Designing a minibinder for a DUF1798 domain-containing protein

The target was a DUF1798 domain-containing protein from Bacillaceae.

Target sequence: MSNLYKKTTELIADINEAFHIYKTETKARETEADFYTEVKPFADRIHFRVQEWEPLAREWVITNKPKYLYPIQIKTAAENIGYLGVYVFQKNMKDKRITEMVKSVLYVLNQMKEQMSSDEE

Starting binder: SVERLLELVKRNPEEAARRALEAYEEKIREARGRGDTRRARTLARKRRILAENPPDPYAVANFVVGLAD

Backbone model:
């Protein structure tokens, strides 16, 4: 498996983890998550991983020209992944907004994963 | 609004942080004026953490969303 394929798979897992935190922990909390011990460590890890992923993903899209994937979508996905790392800890965030962001990001990541697999010939 | 401030974070996180700090100060004054000590303490902690950190876009966004009750 390619390095980009592995990093894309890791980010899918990270987004699913973030959404799980939102649905099961954030909504049930009586007090807000601690910025230094909960929010920042999680957000920084995701930010680091997306920073490694984004240039590789952008290059792959430019080179391979996969269907339905353009460089602007990579940029937008990377930004959304970064913001999700903090938004999923916010009790007052609207469920619809979080769900739409997660769906949008996962669409891009899964499309890349599927098309990387189908381009093996 | 919180939405407009989140848009500003993407373009100018330093200015967004400055405006967020001002908004926290106002909300703290309002909570103290109502005698809402718990809310005032929570807001003051958020303002302090925002002020202590460099205006990183994700940290600023976290505290901009925190302005919405």
């Amino acid at each position: 498996m390619s390095n980009l394929y592995k990093k894309t798979t890791e980010l899918i897992a990270d987004i699913n983890e973030a959404f799980h935190i939102y649905k099961t922990e954030t909504k049930a909390r009586e007090t807000e998550a601690d910025f230094y011990t909960e929010v920042k460590p999680f957000a920084d890890r995701i930010h680091f991983r997306v920073q490694e992923w984004e240039p590789l993903a952008r290059e792959w899209v430019i080179t391979n020209k996969p269907k339905y994937l353009y460089p602007i979508q990579i940029k937008t996905a990377a930004e959304n992944i970064g913001y999700l790392g903090v938004y999923v800890f916010q009790k007052n965030m609207k469920d619809k907004r979080i769900t739409e962001m997660v769906k949008s990001v996962l669409y891009v990541l899964n499309q890349m994963k599927e098309q990387m697999s189908s381009d093996e010939e | 609004s919180v939405e407009r401030l989140l848009e500003l974070v993407k373009r100018n996180p330093e200015e967004a942080a400055r405006r967020a700090l001002e908004a926290y100060e106002e909300k703290i004054r309002e909570a103290r004026g109502r005698g809402d000590t718990r809310r005032a303490r929570t807001l003051a902690r958020k303002r302090r953490i925002l002020a202590e950190n460099p205006p990183d876009p994700y940290a600023v966004a976290n505290f901009v969303v925190g302005l919405a009750d």

Every structure and outcome here was computed rather than measured.

With Lys46→Asn and Phe63→Leu in place, the first variant was predicted to fall far short of the starting binder. Lys46, in the binder's third helix, had formed a salt bridge with target Glu32, while Phe63, in the fourth, had rested against target Phe35. No reliable binding pose emerged, and either change could have been responsible.

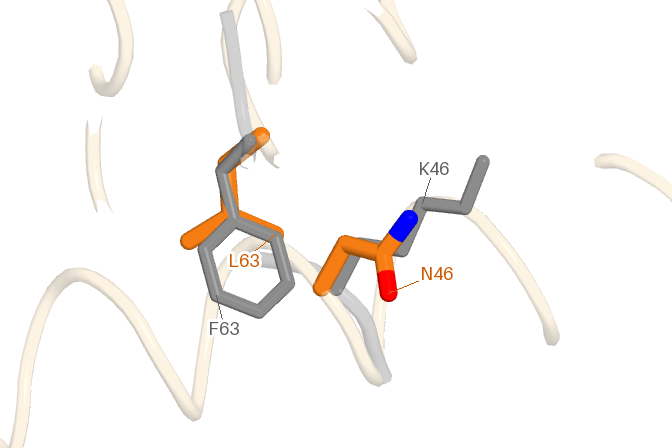
Lys46→Asn and Phe63→Leu, with the old binder overlaid on the new pose; old side chains are gray, new ones orange and target residues blue, though none is close enough to appear here. Throughout, dashed lines are the polar contacts of just the one model drawn; the text follows the consensus of the predictions, so the two can differ.

Predicted affinity with Ile49→Asn and Ala61→Leu was greatly diminished. Ile49 had nestled against target Phe35 and Tyr36, whereas the polar asparagine only grazed Tyr36. Leu61 reached beyond target Tyr83 to Val86 and Tyr87, but binder Tyr58 lost its packing against Tyr83, and binder Glu52 its hydrogen bond to Tyr36.

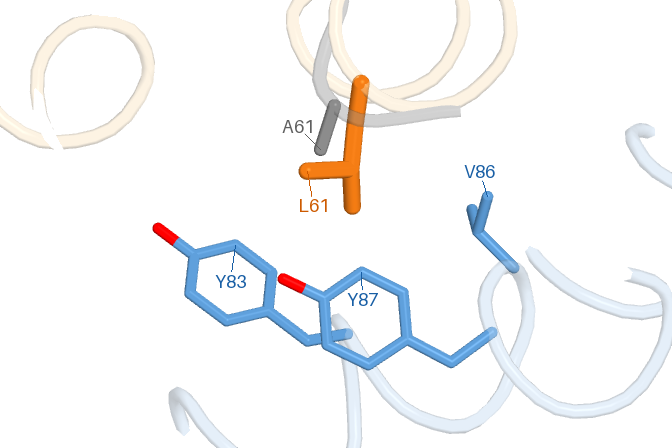
Ala61→Leu with target Tyr83, Val86 and Tyr87.

Given Phe63→Asp and Gly66→Lys, modelled binding dropped. Where glycine had only brushed target Gln90, Lys66 hydrogen-bonded to it and formed a salt bridge with target Glu32. However, binder positions 63 and 49 both lost their packing against target Phe35, and hydrogen bonds to target Tyr36 disappeared. The gains apparently could not cover those losses.

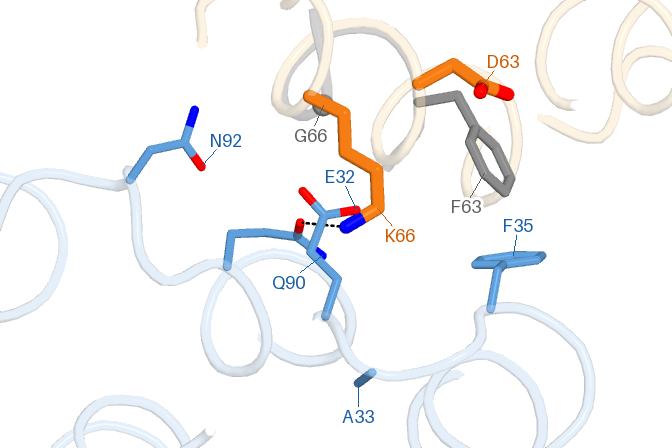
Gly66→Lys and Phe63→Asp with target Glu32, Phe35 and Gln90.

Here is what Asn62→Arg did: it sharply lowered predicted affinity. Asn62, in the fourth helix, had fitted against target Phe35 and Val86 and hydrogen-bonded to Gln90. Arginine left no dependable pose, perhaps because a long, charged side chain suited that largely nonpolar spot poorly.

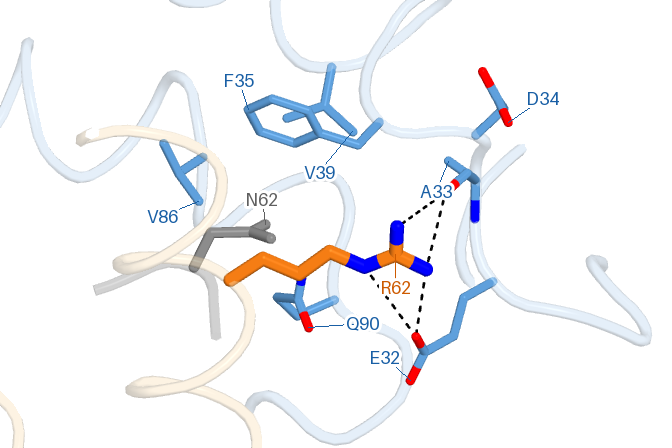
Asn62→Arg with target Phe35, Val86 and Gln90.

The Leu6→Glu and Phe63→Leu changes seemed to hurt badly in the prediction. Leu6, in the first helix, had skimmed target Tyr87 and Arg97. Glu6 formed a salt bridge with Arg97, but binder Glu3 lost its own, so one pairing merely replaced another. Meanwhile, binder Leu63 and Asn62 both failed to pack against target Phe35.

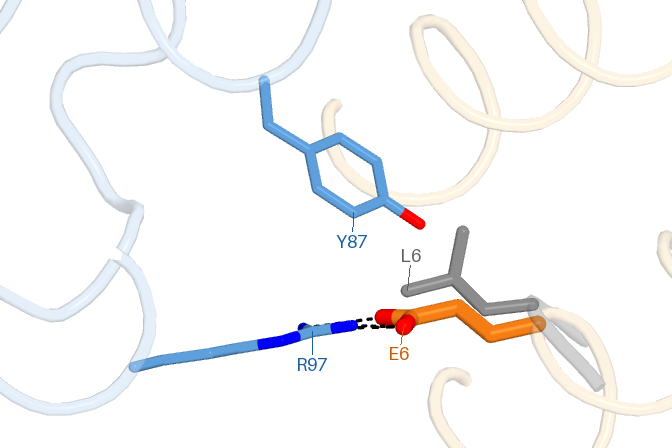
Leu6→Glu with target Tyr87 and Arg97.

With Lys46→Arg and Val65→Ala in place, the variant was predicted to outbind the starting design. Arg46 kept the salt bridge to target Glu32 and also packed against it. Val65 had contacted target Tyr87, Gln90, Asn92 and Met93, of which alanine kept only Gln90. Elsewhere, binder Val9 met target Tyr83, and binder Asp69 hydrogen-bonded to target Asn92. The smaller side chain may have let the helices settle differently, but neither change was tested alone. Both were carried forward in the current lead.

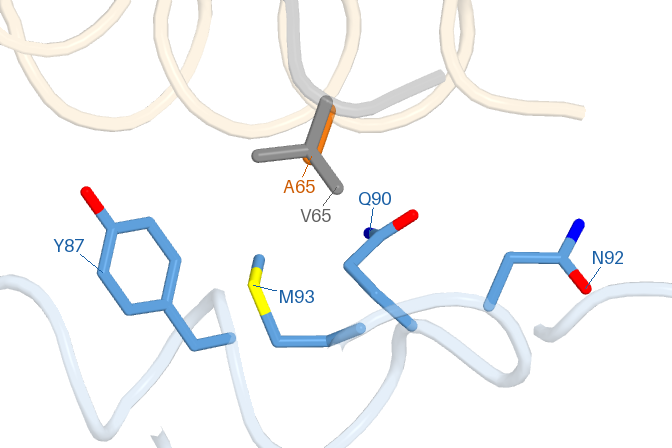
Val65→Ala with target Tyr87, Gln90, Asn92 and Met93.

Computed affinity with Glu3→Lys and Arg45→Met was far below that of the current lead. The original residues had formed salt bridges with target Arg97 and Asp34, respectively. Reversing one charge and removing the other presumably broke both, though the pose was too uncertain to tell.

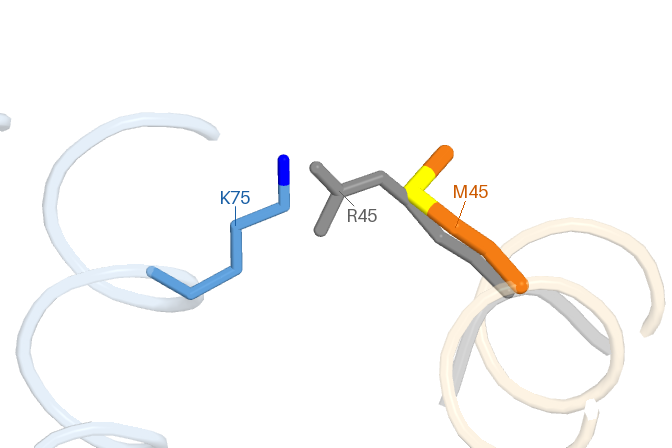
Arg45→Met with target Lys75, the old binder overlaid on the new pose.

Given Arg46→His and Tyr58→Thr, predicted binding fell steeply. Arg46 had paired with target Glu32, while Tyr58 had lain against target His47, Gly82, Tyr83 and Val86 and hydrogen-bonded to His47. No convincing pose remained. Mostly neutral histidine and small threonine were probably poor substitutes for a charge and a broad ring.

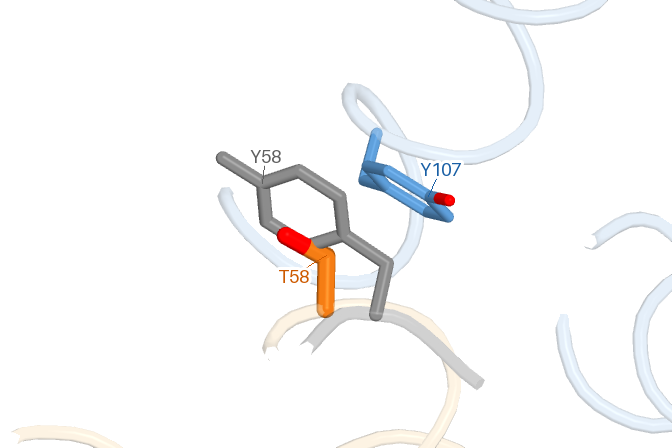
Tyr58→Thr with target Tyr107, the old binder overlaid on the new pose.

What Pro57→Leu and Ala61→Phe did was lower expected affinity substantially. Both original residues, in the fourth helix, had leaned on target Tyr83. Leu57 made no lasting contact, and although Phe61 reached target Tyr83 and Val86, binder Val9 and Tyr58 lost their packing against Tyr83. As with Leu61 earlier, extra bulk may have crowded out neighbors.

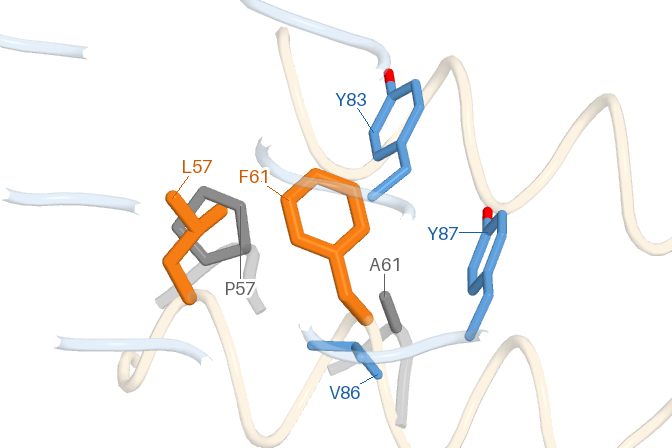
Ala61→Phe and Pro57→Leu with target Tyr83, Val86 and Tyr87.

The Ala68→His change seemed to do little to predicted binding. Near the binder's end, alanine had grazed target Asn92, and histidine only brushed Asn92 and Met93, suggesting a peripheral position. The change was not kept.

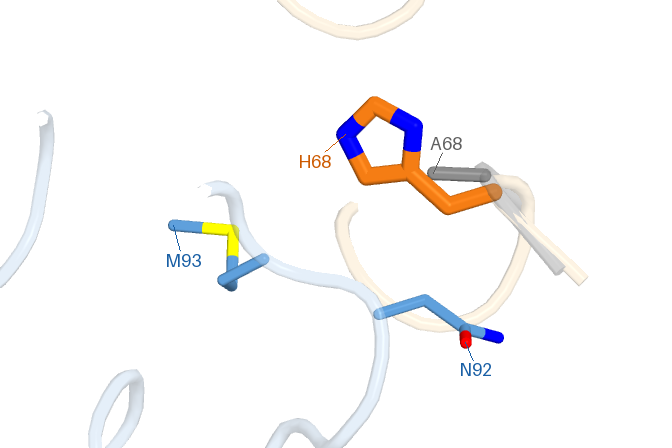
Ala68→His with target Asn92 and Met93.

With Glu52→Asp and Phe63→Asp in place, the binder was predicted to trail the current lead by a wide margin. Glu52 had hydrogen-bonded to target Tyr36, and Phe63 had packed against target Phe35. The variant could not be placed reliably; aspartate was plausibly too short for one job or too polar for the other.

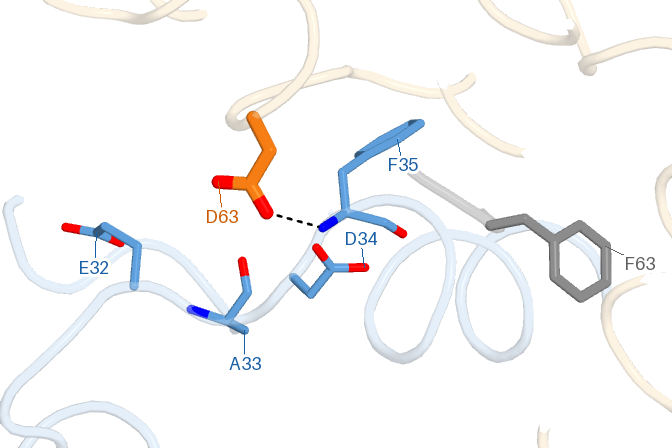
Phe63→Asp with target Glu32 through Phe35, the old binder overlaid on the new pose.

Modelled affinity after Leu6→Lys was much diminished. In the current lead, Leu6 sat against target Tyr87. Lysine gave no trustworthy pose, suggesting that this aromatic surface preferred a hydrophobic partner.

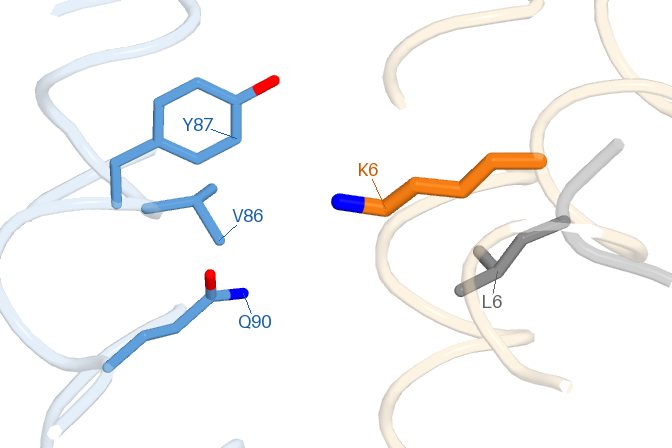
Leu6→Lys with target Val86, Tyr87 and Gln90, the old binder overlaid on the new pose.

Given Thr42→Asp, predicted binding stayed about level. Thr42, in the third helix, had scarcely reached target Glu32, and aspartate made no consistent contact. Binder Arg45 lost its salt bridge to target Asp34, hinting that this pairing was dispensable. The current lead stood.

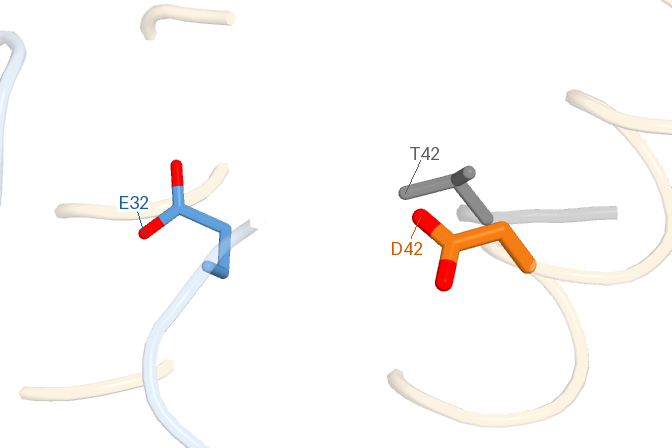
Thr42→Asp with target Glu32.

Here is what Ala65→Gln did: it cut computed affinity severely. Ala65 had tucked against target Gln90, and with glutamine no clear pose emerged. There may have been too little room for a longer, polar side chain.

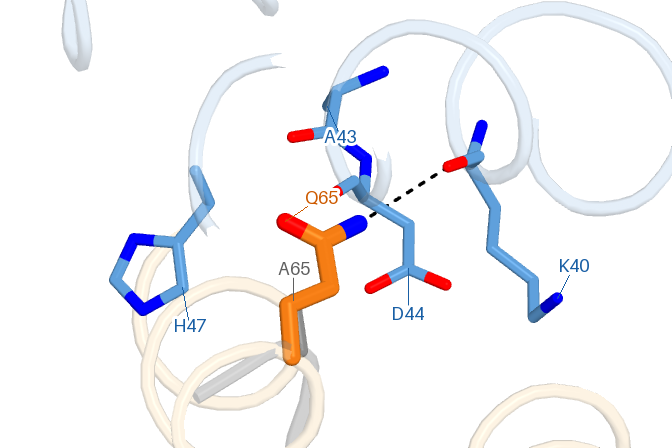
Ala65→Gln with target Lys40, Ala43, Asp44 and His47, the old binder overlaid on the new pose.

The Lys10→Leu change was predicted to hurt greatly. Lys10, in the first helix, had lain against target Tyr83, and leucine left the pose unresolved. Lysine can offer an aromatic ring both a flexible carbon chain and a positive charge, but the contacts did not show what mattered.

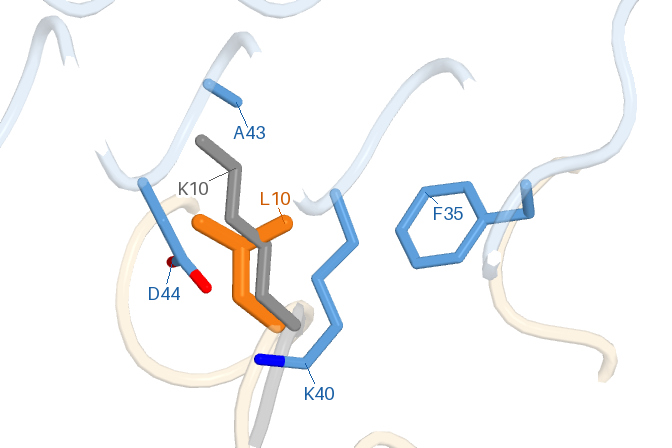
Lys10→Leu with target Phe35, Lys40, Ala43 and Asp44, the old binder overlaid on the new pose.

With Asn62→Tyr in place, the binder was predicted to outbind the current lead. Tyrosine kept asparagine's packing against target Phe35 and Val86, extended it to Val39, Phe89 and Gln90, and made a backbone hydrogen bond with Gln90. Its neutral ring probably filled this nonpolar patch in a way that charged arginine could not. Binder Arg45 switched from target Asp34 to Glu32, while binder Val9 left target Tyr83 and binder Tyr58 lost its hydrogen bond to target His47. The change was kept.

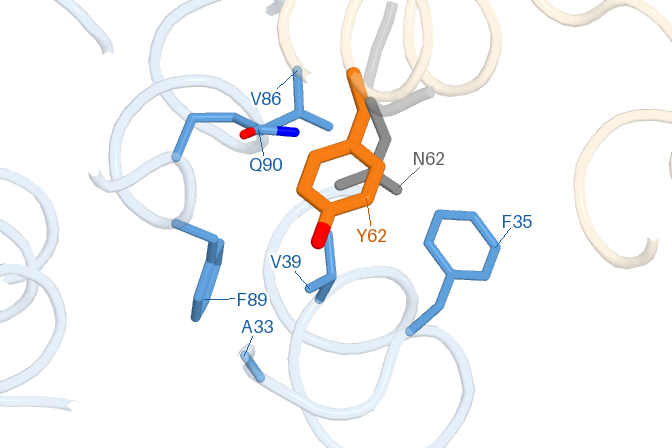
Asn62→Tyr with target Phe35, Val39, Val86, Phe89 and Gln90.

The best design combined Lys46→Arg, Asn62→Tyr and Val65→Ala. It had a confidently modelled interface and was predicted to bind far better than the start.

Final binder: SVERLLELVKRNPEEAARRALEAYEEKIREARGRGDTRRARTLARRRRILAENPPDPYAVAYFVAGLAD

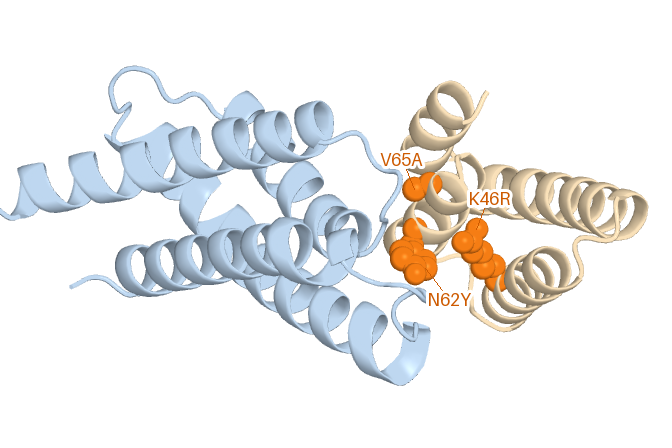
The final complex, with the target pale blue, the binder pale orange and the changed side chains as orange spheres.

Overall, the predictions favored a fourth helix that presented aromatic rings: Tyr58 against target His47, Gly82 and Tyr83, Tyr62 in the patch around target Phe35 and Val86, and Phe63 against Phe35. Tyr62 had the clearest support, since the other two were only changed in pairs. Alongside those rings, the preferred design kept small alanines at binder positions 61 and 65.

Around that core, the predictions favored hydrophobic Leu6 against target Tyr87 and Lys10 against target Tyr83. With less direct evidence, they also favored hydrophobic Ile49 against target Phe35 and Tyr36, hydrogen bonds from binder Glu52 and Asn53 to Tyr36, and positive charge at binder position 46 facing target Glu32. They argued against charge at binder positions 6 and 62, leucine at 10 and glutamine at 65, and more tentatively against adding bulk at 61 or removing the rings at 58 and 63.